Side-chain replacements in a minibinder against a DUF177 domain-containing protein

The target was a DUF177 domain-containing protein from Campylobacterales, or possibly one domain of it, with the sequence: MKIEFRKLPTVKKDFSTSLLSVKFEGTFCKISSTLAKFETTLRGTIECACCRCSETDTLDLDETFDFLVSDRVHKNEESEDLIIELNNDIIDFDEIIQSEVASFQSEYYLCDTCKENNEDFEKEF

The starting design was a helical minibinder of 80 residues: GEEEEEEEEEYRRVLRQLFESARRLLELLKGMTSPEAEALREELRGQMKMYRERGGREKDPKVLRRLIRRMKRKVYRVLQ

Predicted starting complex, target first:
Amino acid sequence: MKIEFRKLPTVKKDFSTSLLSVKFEGTFCKISSTLAKFETTLRGTIECACCRCSETDTLDLDETFDFLVSDRVHKNEESEDLIIELNNDIIDFDEIIQSEVASFQSEYYLCDTCKENNEDFEKEF
Amino acid sequence: GEEEEEEEEEYRRVLRQLFESARRLLELLKGMTSPEAEALREELRGQMKMYRERGGREKDPKVLRRLIRRMKRKVYRVLQ
Repeated sequence: MKIEFRKLPTVKKDFSTSLLSVKFEGTFCKISSTLAKFETTLRGTIECACCRCSETDTLDLDETFDFLVSDRVHKNEESEDLIIELNNDIIDFDEIIQSEVASFQSEYYLCDTCKENNEDFEKEF
Repeated sequence: GEEEEEEEEEYRRVLRQLFESARRLLELLKGMTSPEAEALREELRGQMKMYRERGGREKDPKVLRRLIRRMKRKVYRVLQ
């Protein structure tokens, strides 16, 4: 699903889309000429892999995912808010889903077997 | 090219931010004894070790920024 940034309404509009067994739904609207606000959820299942043994597992998602979208480059790297900067004035919902899923897949995860056999992993920090 | 060099430099900058953020978050959790705080400390330390030893699984700076944001949200939720 793709939408042009300049065509976004100023009144909240509902949306629902899915990719890779993940449902991405919520509302969006423009809040200024350069910013839009998304108030969303991510629900579904994704594959993850154990950091120790690489065995595949399944992670259930039920996450609040609120963020801003901008058609300008922002240099505020210390902001707590997620700002997704657009290329070519296009909001690509599939790319947003894929990036967020990839960030979950990048989290530290140990399977049950590796948890039981965990060495003094934490003491090295 | 130039774009690849800029992305590699951005990755290194975001990776430094990941380690710095994790250290600050671990400091905020210091002394907390709840099971949620203990699990989150284990997660943060494991995350840092994974990136130190292997550079992590993900090299896209955008994805790493989302990971950093999520780590912060988890800690702040526990601190409430």

The site centred on a target helix that included Glu95, Glu100, Ser103 and Ser106, followed by a loop bearing Glu107 and Tyr108. The binder's third helix lay against this acidic surface and extended towards target Phe65, Glu80 and Leu82. Its second helix and the following loop met the target around Tyr108, Ala49 and Cys51.

All structures and binding effects described here were predicted by computation, and none was measured. Each design made one or more replacements in the baseline, the best binder up to that point, and was compared with it.

1. Replacing Arg69 with Gln in the binder's third helix left computed binding about the same. The arginine had hydrogen-bonded to the backbone of target Asp66, whereas the glutamine bonded to the backbone of Ser79 and Glu80, and both rested against Leu82. One set of polar contacts appeared to compensate for the other, and the starting design remained the baseline.

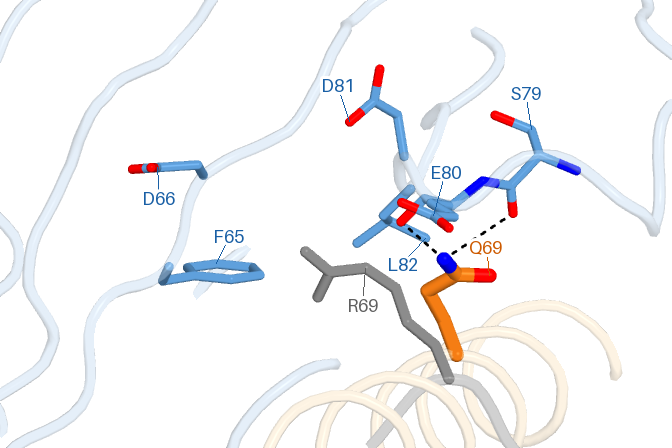
Arg69 to Gln, with the old side chain in gray, the new one in orange and target residues, including Asp66, Ser79, Glu80 and Leu82, in blue. These views use one predicted model apiece and draw its polar contacts as dashes; some don't hold up in repeat predictions, and the text doesn't count them.

2. With Leu67 to Arg, also in the third helix, predicted affinity decreased sharply. The leucine had lain against target Glu107, but the variant could not be placed reliably on the target. Although a nearby glutamate might seem to invite a positive charge, the position may have needed a compact nonpolar side chain.

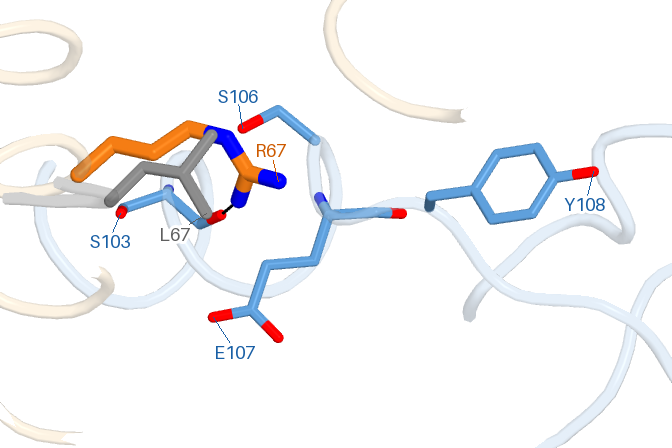
Leu67 to Arg beside target Ser103, Ser106, Glu107 and Tyr108.

3. Lys72 to Asn, further along that helix, gave a much poorer predicted binder. The lysine had only grazed target Glu80, and the variant had no dependable bound structure, so contacts did not explain the loss. Asparagine's low helix propensity, or the removal of a positive charge near an acidic loop, may have been responsible.

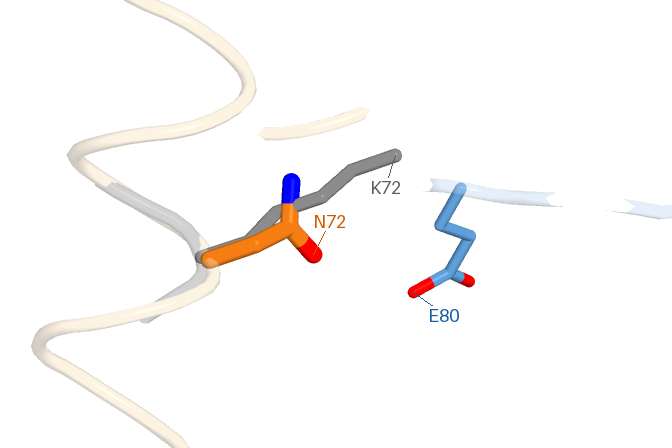
Lys72 to Asn beside target Glu80.

4. Arg66 to His, in the third helix, was computed to be favorable. The arginine had formed a salt bridge with target Glu100 and a hydrogen bond to the Ile96 backbone. Histidine kept the packing against target Leu82, Ser99 and Glu100, added Phe65, and hydrogen-bonded to the side chain and backbone of Glu100. Binder Lys72 also gained a bond to the backbone of target Ser79. A compact polar ring probably suited this partly hydrophobic patch, and the design became the baseline.

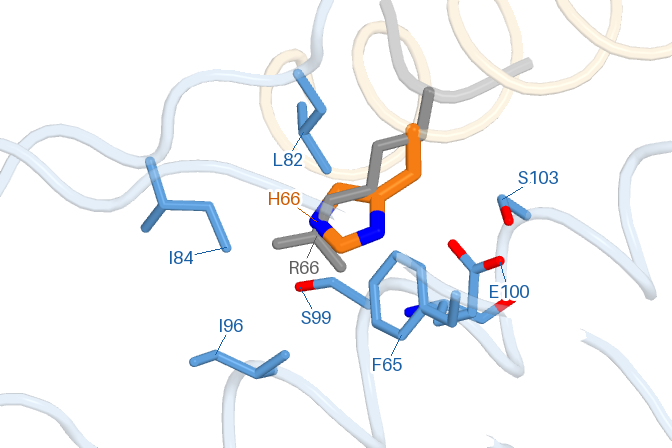
Arg66 to His among target Phe65, Leu82, Ile96, Ser99 and Glu100.

5. Leu67 to Met lowered computed binding. The methionine settled against target Ser103 and Ser106 instead of Glu107. Meanwhile, binder Gln47 lost its hydrogen bond to the backbone of target Ser106, and binder Arg70 its packing against Glu107. Hydrophobicity alone seemed insufficient here, and the branched leucine was retained.

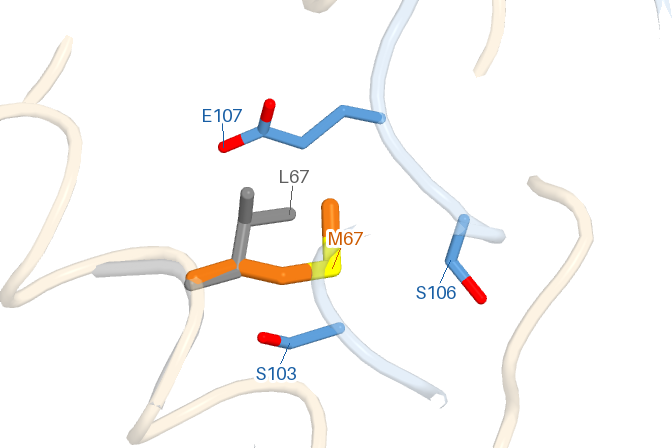
Leu67 to Met near target Ser103, Ser106 and Glu107.

6. The design carrying His66 to Glu was predicted to bind far worse. No trustworthy arrangement of the complex emerged. Since the histidine had bonded directly to target Glu100, a glutamate in its place would probably have been repelled, and it offered no ring to lay against target Phe65 and Leu82.

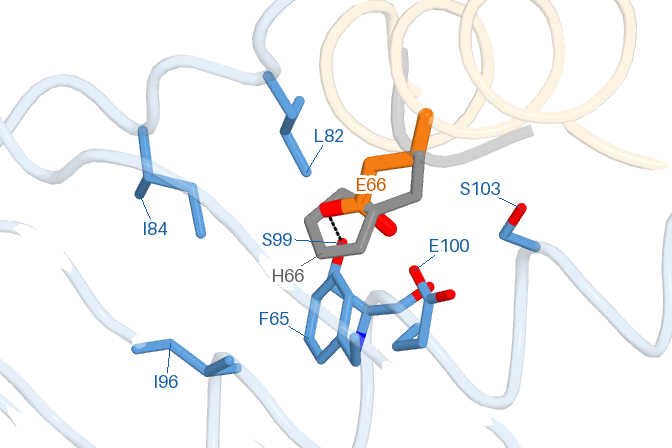
His66 to Glu among target Phe65, Leu82, Ser99 and Glu100.

7. Pro35 to Asn, in the second helix, made no appreciable difference to predicted affinity. Neither residue was in sustained contact with the target, and the replacement was not carried forward.

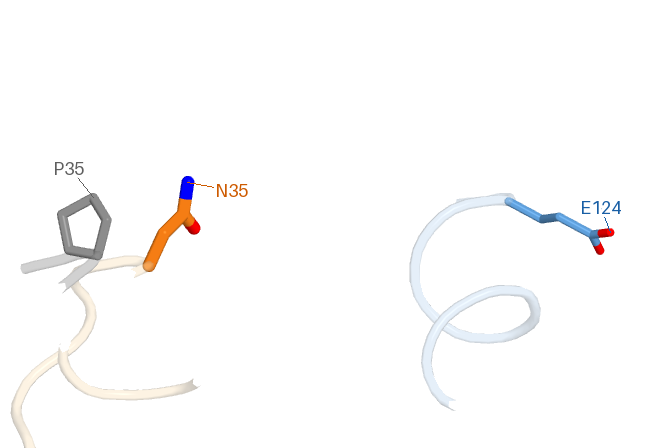
Pro35 to Asn, shown with target Glu124.

8. After Lys72 to Gly, computed binding went down steeply. In the baseline the lysine had hydrogen-bonded to the backbone of target Ser79, but the variant's position on the target was uncertain. Glycine, like asparagine in design 3, is uncharged and a poor helix former, so either property could have accounted for both results.

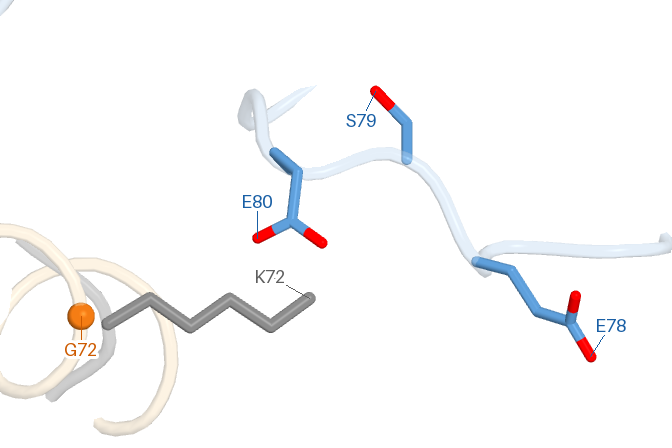
Lys72 to Gly, superimposed on the earlier design's pose, near target Glu78, Ser79 and Glu80.

9. Gln47 to Glu and Arg54 to Asn in the second helix, combined with Tyr76 to Leu in the third, were computed to be strongly unfavorable. Gln47 had bonded to the backbone of target Ser106 and Tyr108, Arg54 had brushed target Cys51, and Tyr76 had bonded to target Glu80. The new contacts could not be modelled reliably. Exchanging an amide donor for a negative charge beside target Glu107 was a plausible cause, but no replacement was tested alone.

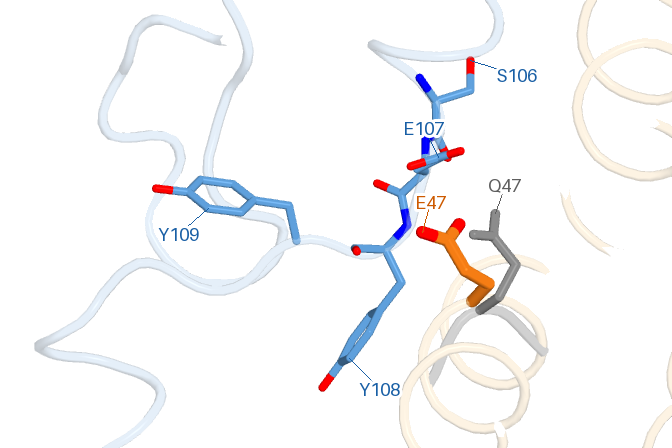
Gln47 to Glu, overlaid on the earlier design's pose, with target Ser106, Glu107, Tyr108 and Tyr109.

10. With Glu36 to Phe in the second helix, computed binding was essentially unchanged. Neither side chain engaged the target consistently, which probably explained why so large a chemical change was tolerated. The baseline kept its glutamate.

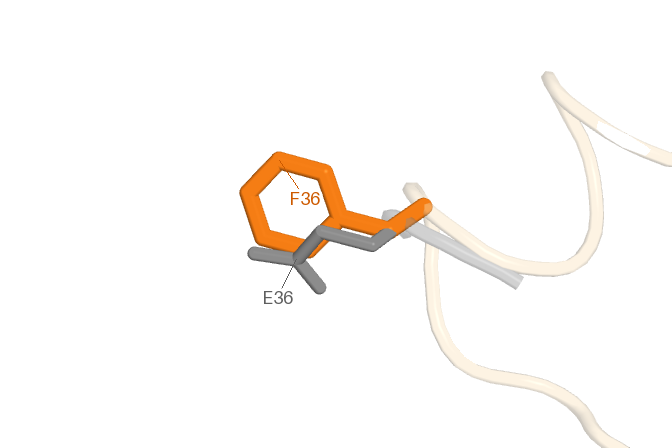
Glu36 to Phe, with no target residue near enough to be drawn.

11. Arg57 to Lys in the binder's loop, together with Arg69 to Ala and Lys74 to Arg in the third helix, increased predicted affinity. Lys57 kept the hydrogen bonds to the backbone of target Ala49 and Gln105 and also reached that of Glu107. Ala69 gave up contact with target Phe65 and Asp66 but still touched Leu82, while Arg74 preserved the salt bridge to target Glu107. Elsewhere, binder Gln47 lost its bond to target Ser106, and binder Arg70 its packing against Glu107. Lysine's amino group may have fitted well among backbone carbonyls, although the gain could not be assigned to any one replacement. All three entered the baseline.

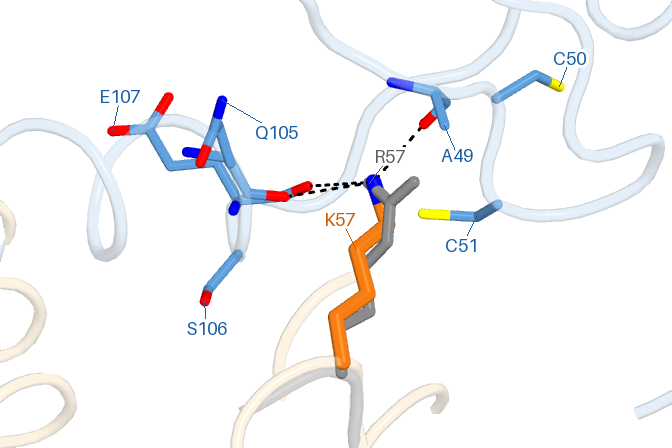
Arg57 to Lys among target Ala49, Cys51, Gln105, Ser106 and Glu107.

12. Val63 to Ser, in the third helix, was computed to be roughly neutral. Serine stayed against target Ala102 and Ser103 but lost valine's contact with Ser99. A small polar residue therefore seemed adequate against this face of the target helix, though valine remained in the baseline.

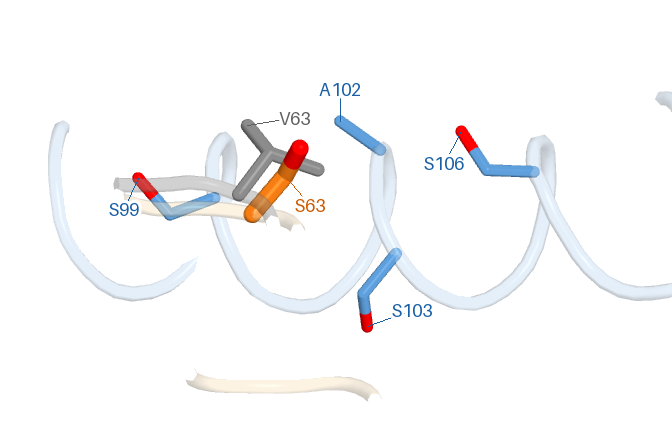
Val63 to Ser facing target Ser99, Ala102 and Ser103.

13. Glu43 to Gln, in the second helix, produced a better predicted binder. The glutamate had scarcely reached target Tyr108, whereas the glutamine lay against it and hydrogen-bonded to its backbone. At target Ser106, binder Gln47 regained its backbone bond and binder Lys57 lost its packing. The amide probably helped by supplying a hydrogen-bond donor and removing a negative charge near target Glu107. This design became the baseline.

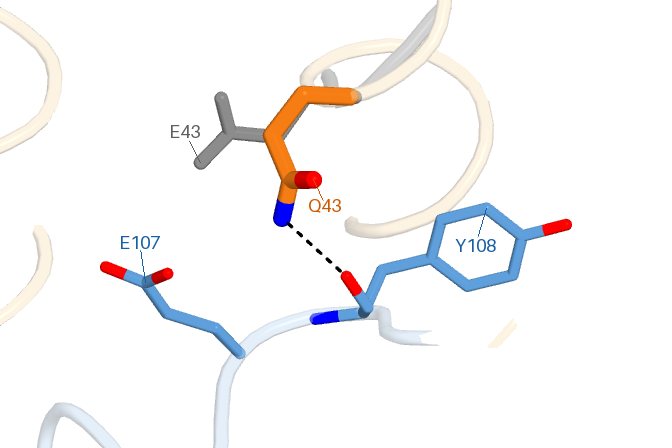
Glu43 to Gln beside target Glu107 and Tyr108.

14. When Glu42 to Leu in the second helix was combined with Arg65 to Phe and Leu67 to Met in the third, computed binding went down. Binder positions 42 and 65 remained in only marginal contact with target Tyr108 and Leu82, respectively, and Met67 lay against target Glu107 as leucine had. These contacts offered little explanation. The result agreed with the cost of methionine in design 5, although the other replacements may have contributed.

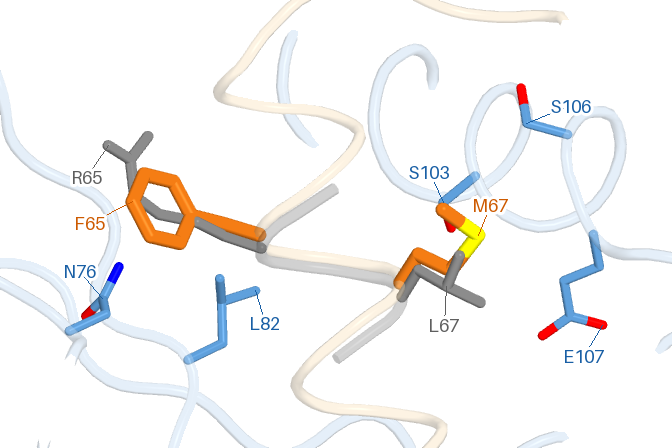
Leu67 to Met and Arg65 to Phe, with target Leu82, Ser103, Ser106 and Glu107.

15. Gln43 to Ile and Glu53 to Tyr in the second helix, with Arg70 to Val in the third, greatly decreased predicted affinity. The binding geometry was left unresolved. Valine could not have reproduced Arg70's salt bridges to target Glu100 and Glu107, nor isoleucine the hydrogen bond from Gln43 to target Tyr108. Glu53 had made no lasting contact, so those losses seemed the likelier causes, though the effects were not separated.

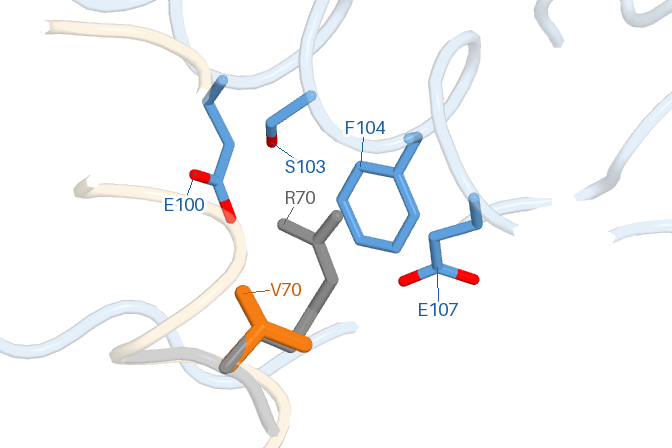
Arg70 to Val, placed on the earlier design's pose, with target Glu100, Ser103, Phe104 and Glu107.

16. The design with Lys49 to Arg in the second helix was predicted to bind about as well as the baseline. The lysine had lightly touched target Glu122 and Lys123, whereas the arginine hydrogen-bonded to Tyr108. The new bond brought no evident benefit, perhaps because it competed with water, and the replacement was not kept.

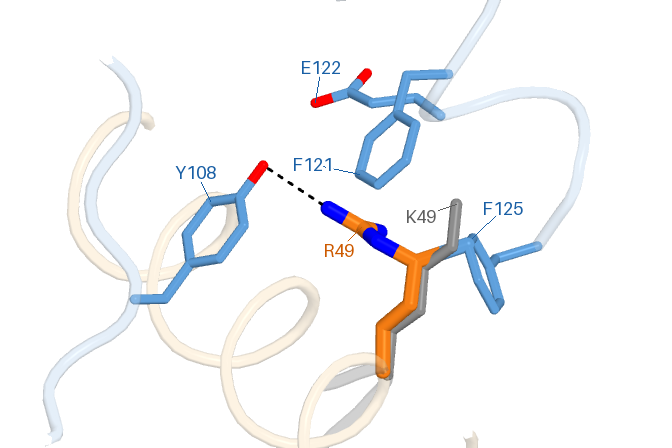
Lys49 to Arg near target Tyr108, Phe121, Glu122 and Phe125.

17. Arg70 to Asn was computed to be unfavorable. Asparagine hydrogen-bonded to target Glu100 and Ser103, but lacked arginine's salt bridges to Glu100 and Glu107 and its packing against Ser103 and Phe104. Binder Gln47 also lost its bond to target Ser106. A short neutral side chain apparently could not substitute for a long cation spanning the glutamates.

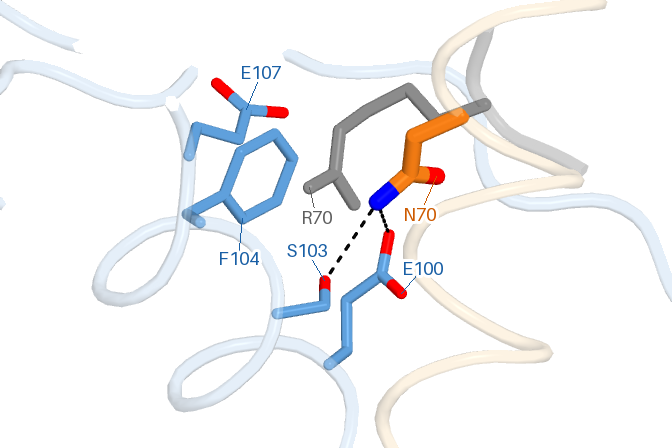
Arg70 to Asn among target Glu100, Ser103, Phe104 and Glu107.

18. Glu2 to Ser, in the first helix, left predicted affinity much as it was. The position had no persistent contact with the target in either form, and the baseline stood.

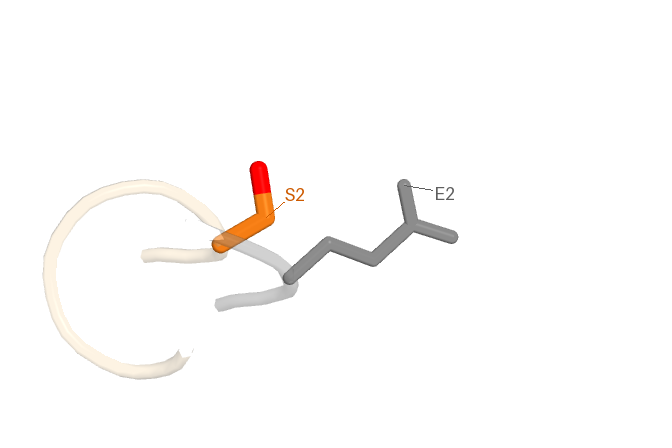
Glu2 to Ser, with no target residue close enough to appear.

19. The combination of Arg65 to Glu, Leu67 to Lys and Arg70 to His made a far poorer predicted binder. His70 hydrogen-bonded to target Glu100 and Ser103 but formed no salt bridge. Lys67 bonded to target Ser106 instead of resting against Glu107, while binder Gln47 lost its bonds to the backbone of target Ser106 and Tyr108, and binder Arg54 its bond to that of Cys51. Glu65 only skimmed target Leu82, but added negative charge near an acidic surface. The result echoed earlier losses at positions 67 and 70 without showing which replacement mattered most.

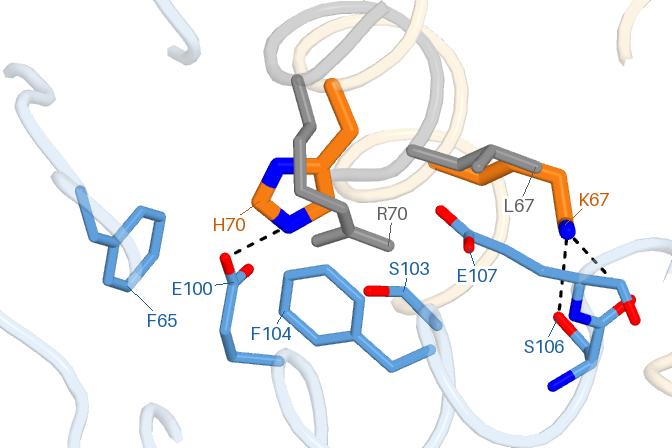
Arg70 to His and Leu67 to Lys, with target Glu100, Ser103, Phe104, Ser106 and Glu107.

The best design overall was design 13, which carried Glu43 to Gln, Arg57 to Lys, Arg66 to His, Arg69 to Ala and Lys74 to Arg. It was predicted to bind far better than the starting design, and its interface was modelled with confidence. Its sequence was: GEEEEEEEEEYRRVLRQLFESARRLLELLKGMTSPEAEALREQLRGQMKMYRERGGKEKDPKVLRHLIARMKRRVYRVLQ

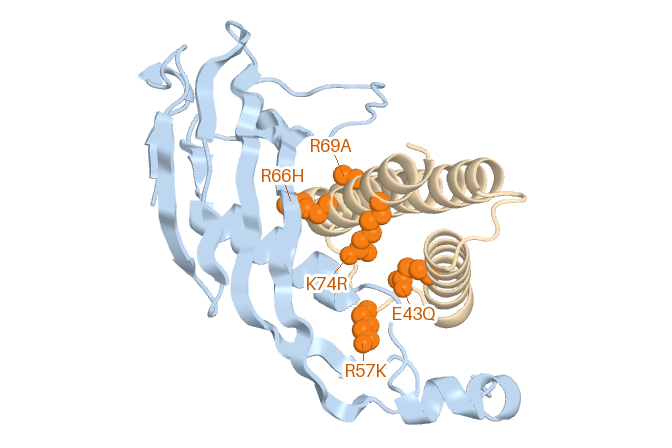
The final complex, with the target in pale blue, the binder in pale orange and the side chains that differ from the start as orange spheres.

Taken together, the predictions favored an interface built on binder positions 66, 67 and 70. Position 66 did best with histidine, whose ring combined packing against target Phe65 and Leu82 with hydrogen bonding to Glu100. Position 67 preferred leucine to methionine or arginine. Position 70 favored arginine, probably for the reach and charge needed to bridge target Glu100 and Glu107. Binder Lys72 mattered more than its modest contacts suggested, while Lys62 and Arg74 supplied salt bridges to target Glu95 and Glu107 that were not tested in isolation.

Along the target backbone at Ser106 and Tyr108, the predictions favored a neutral amide at binder position 43 and, less certainly, at 47. Lysine at 57 and alanine at 69 were favored only as part of a group with Arg74, and the single replacements at 2, 35, 36, 49, 63 and 69 made little difference. On this computed evidence, the changes to avoid were acidic residues facing target Glu100 or Glu107, long flexible side chains at binder position 67, shorter neutral ones at 70, and uncharged, poor helix formers at 72.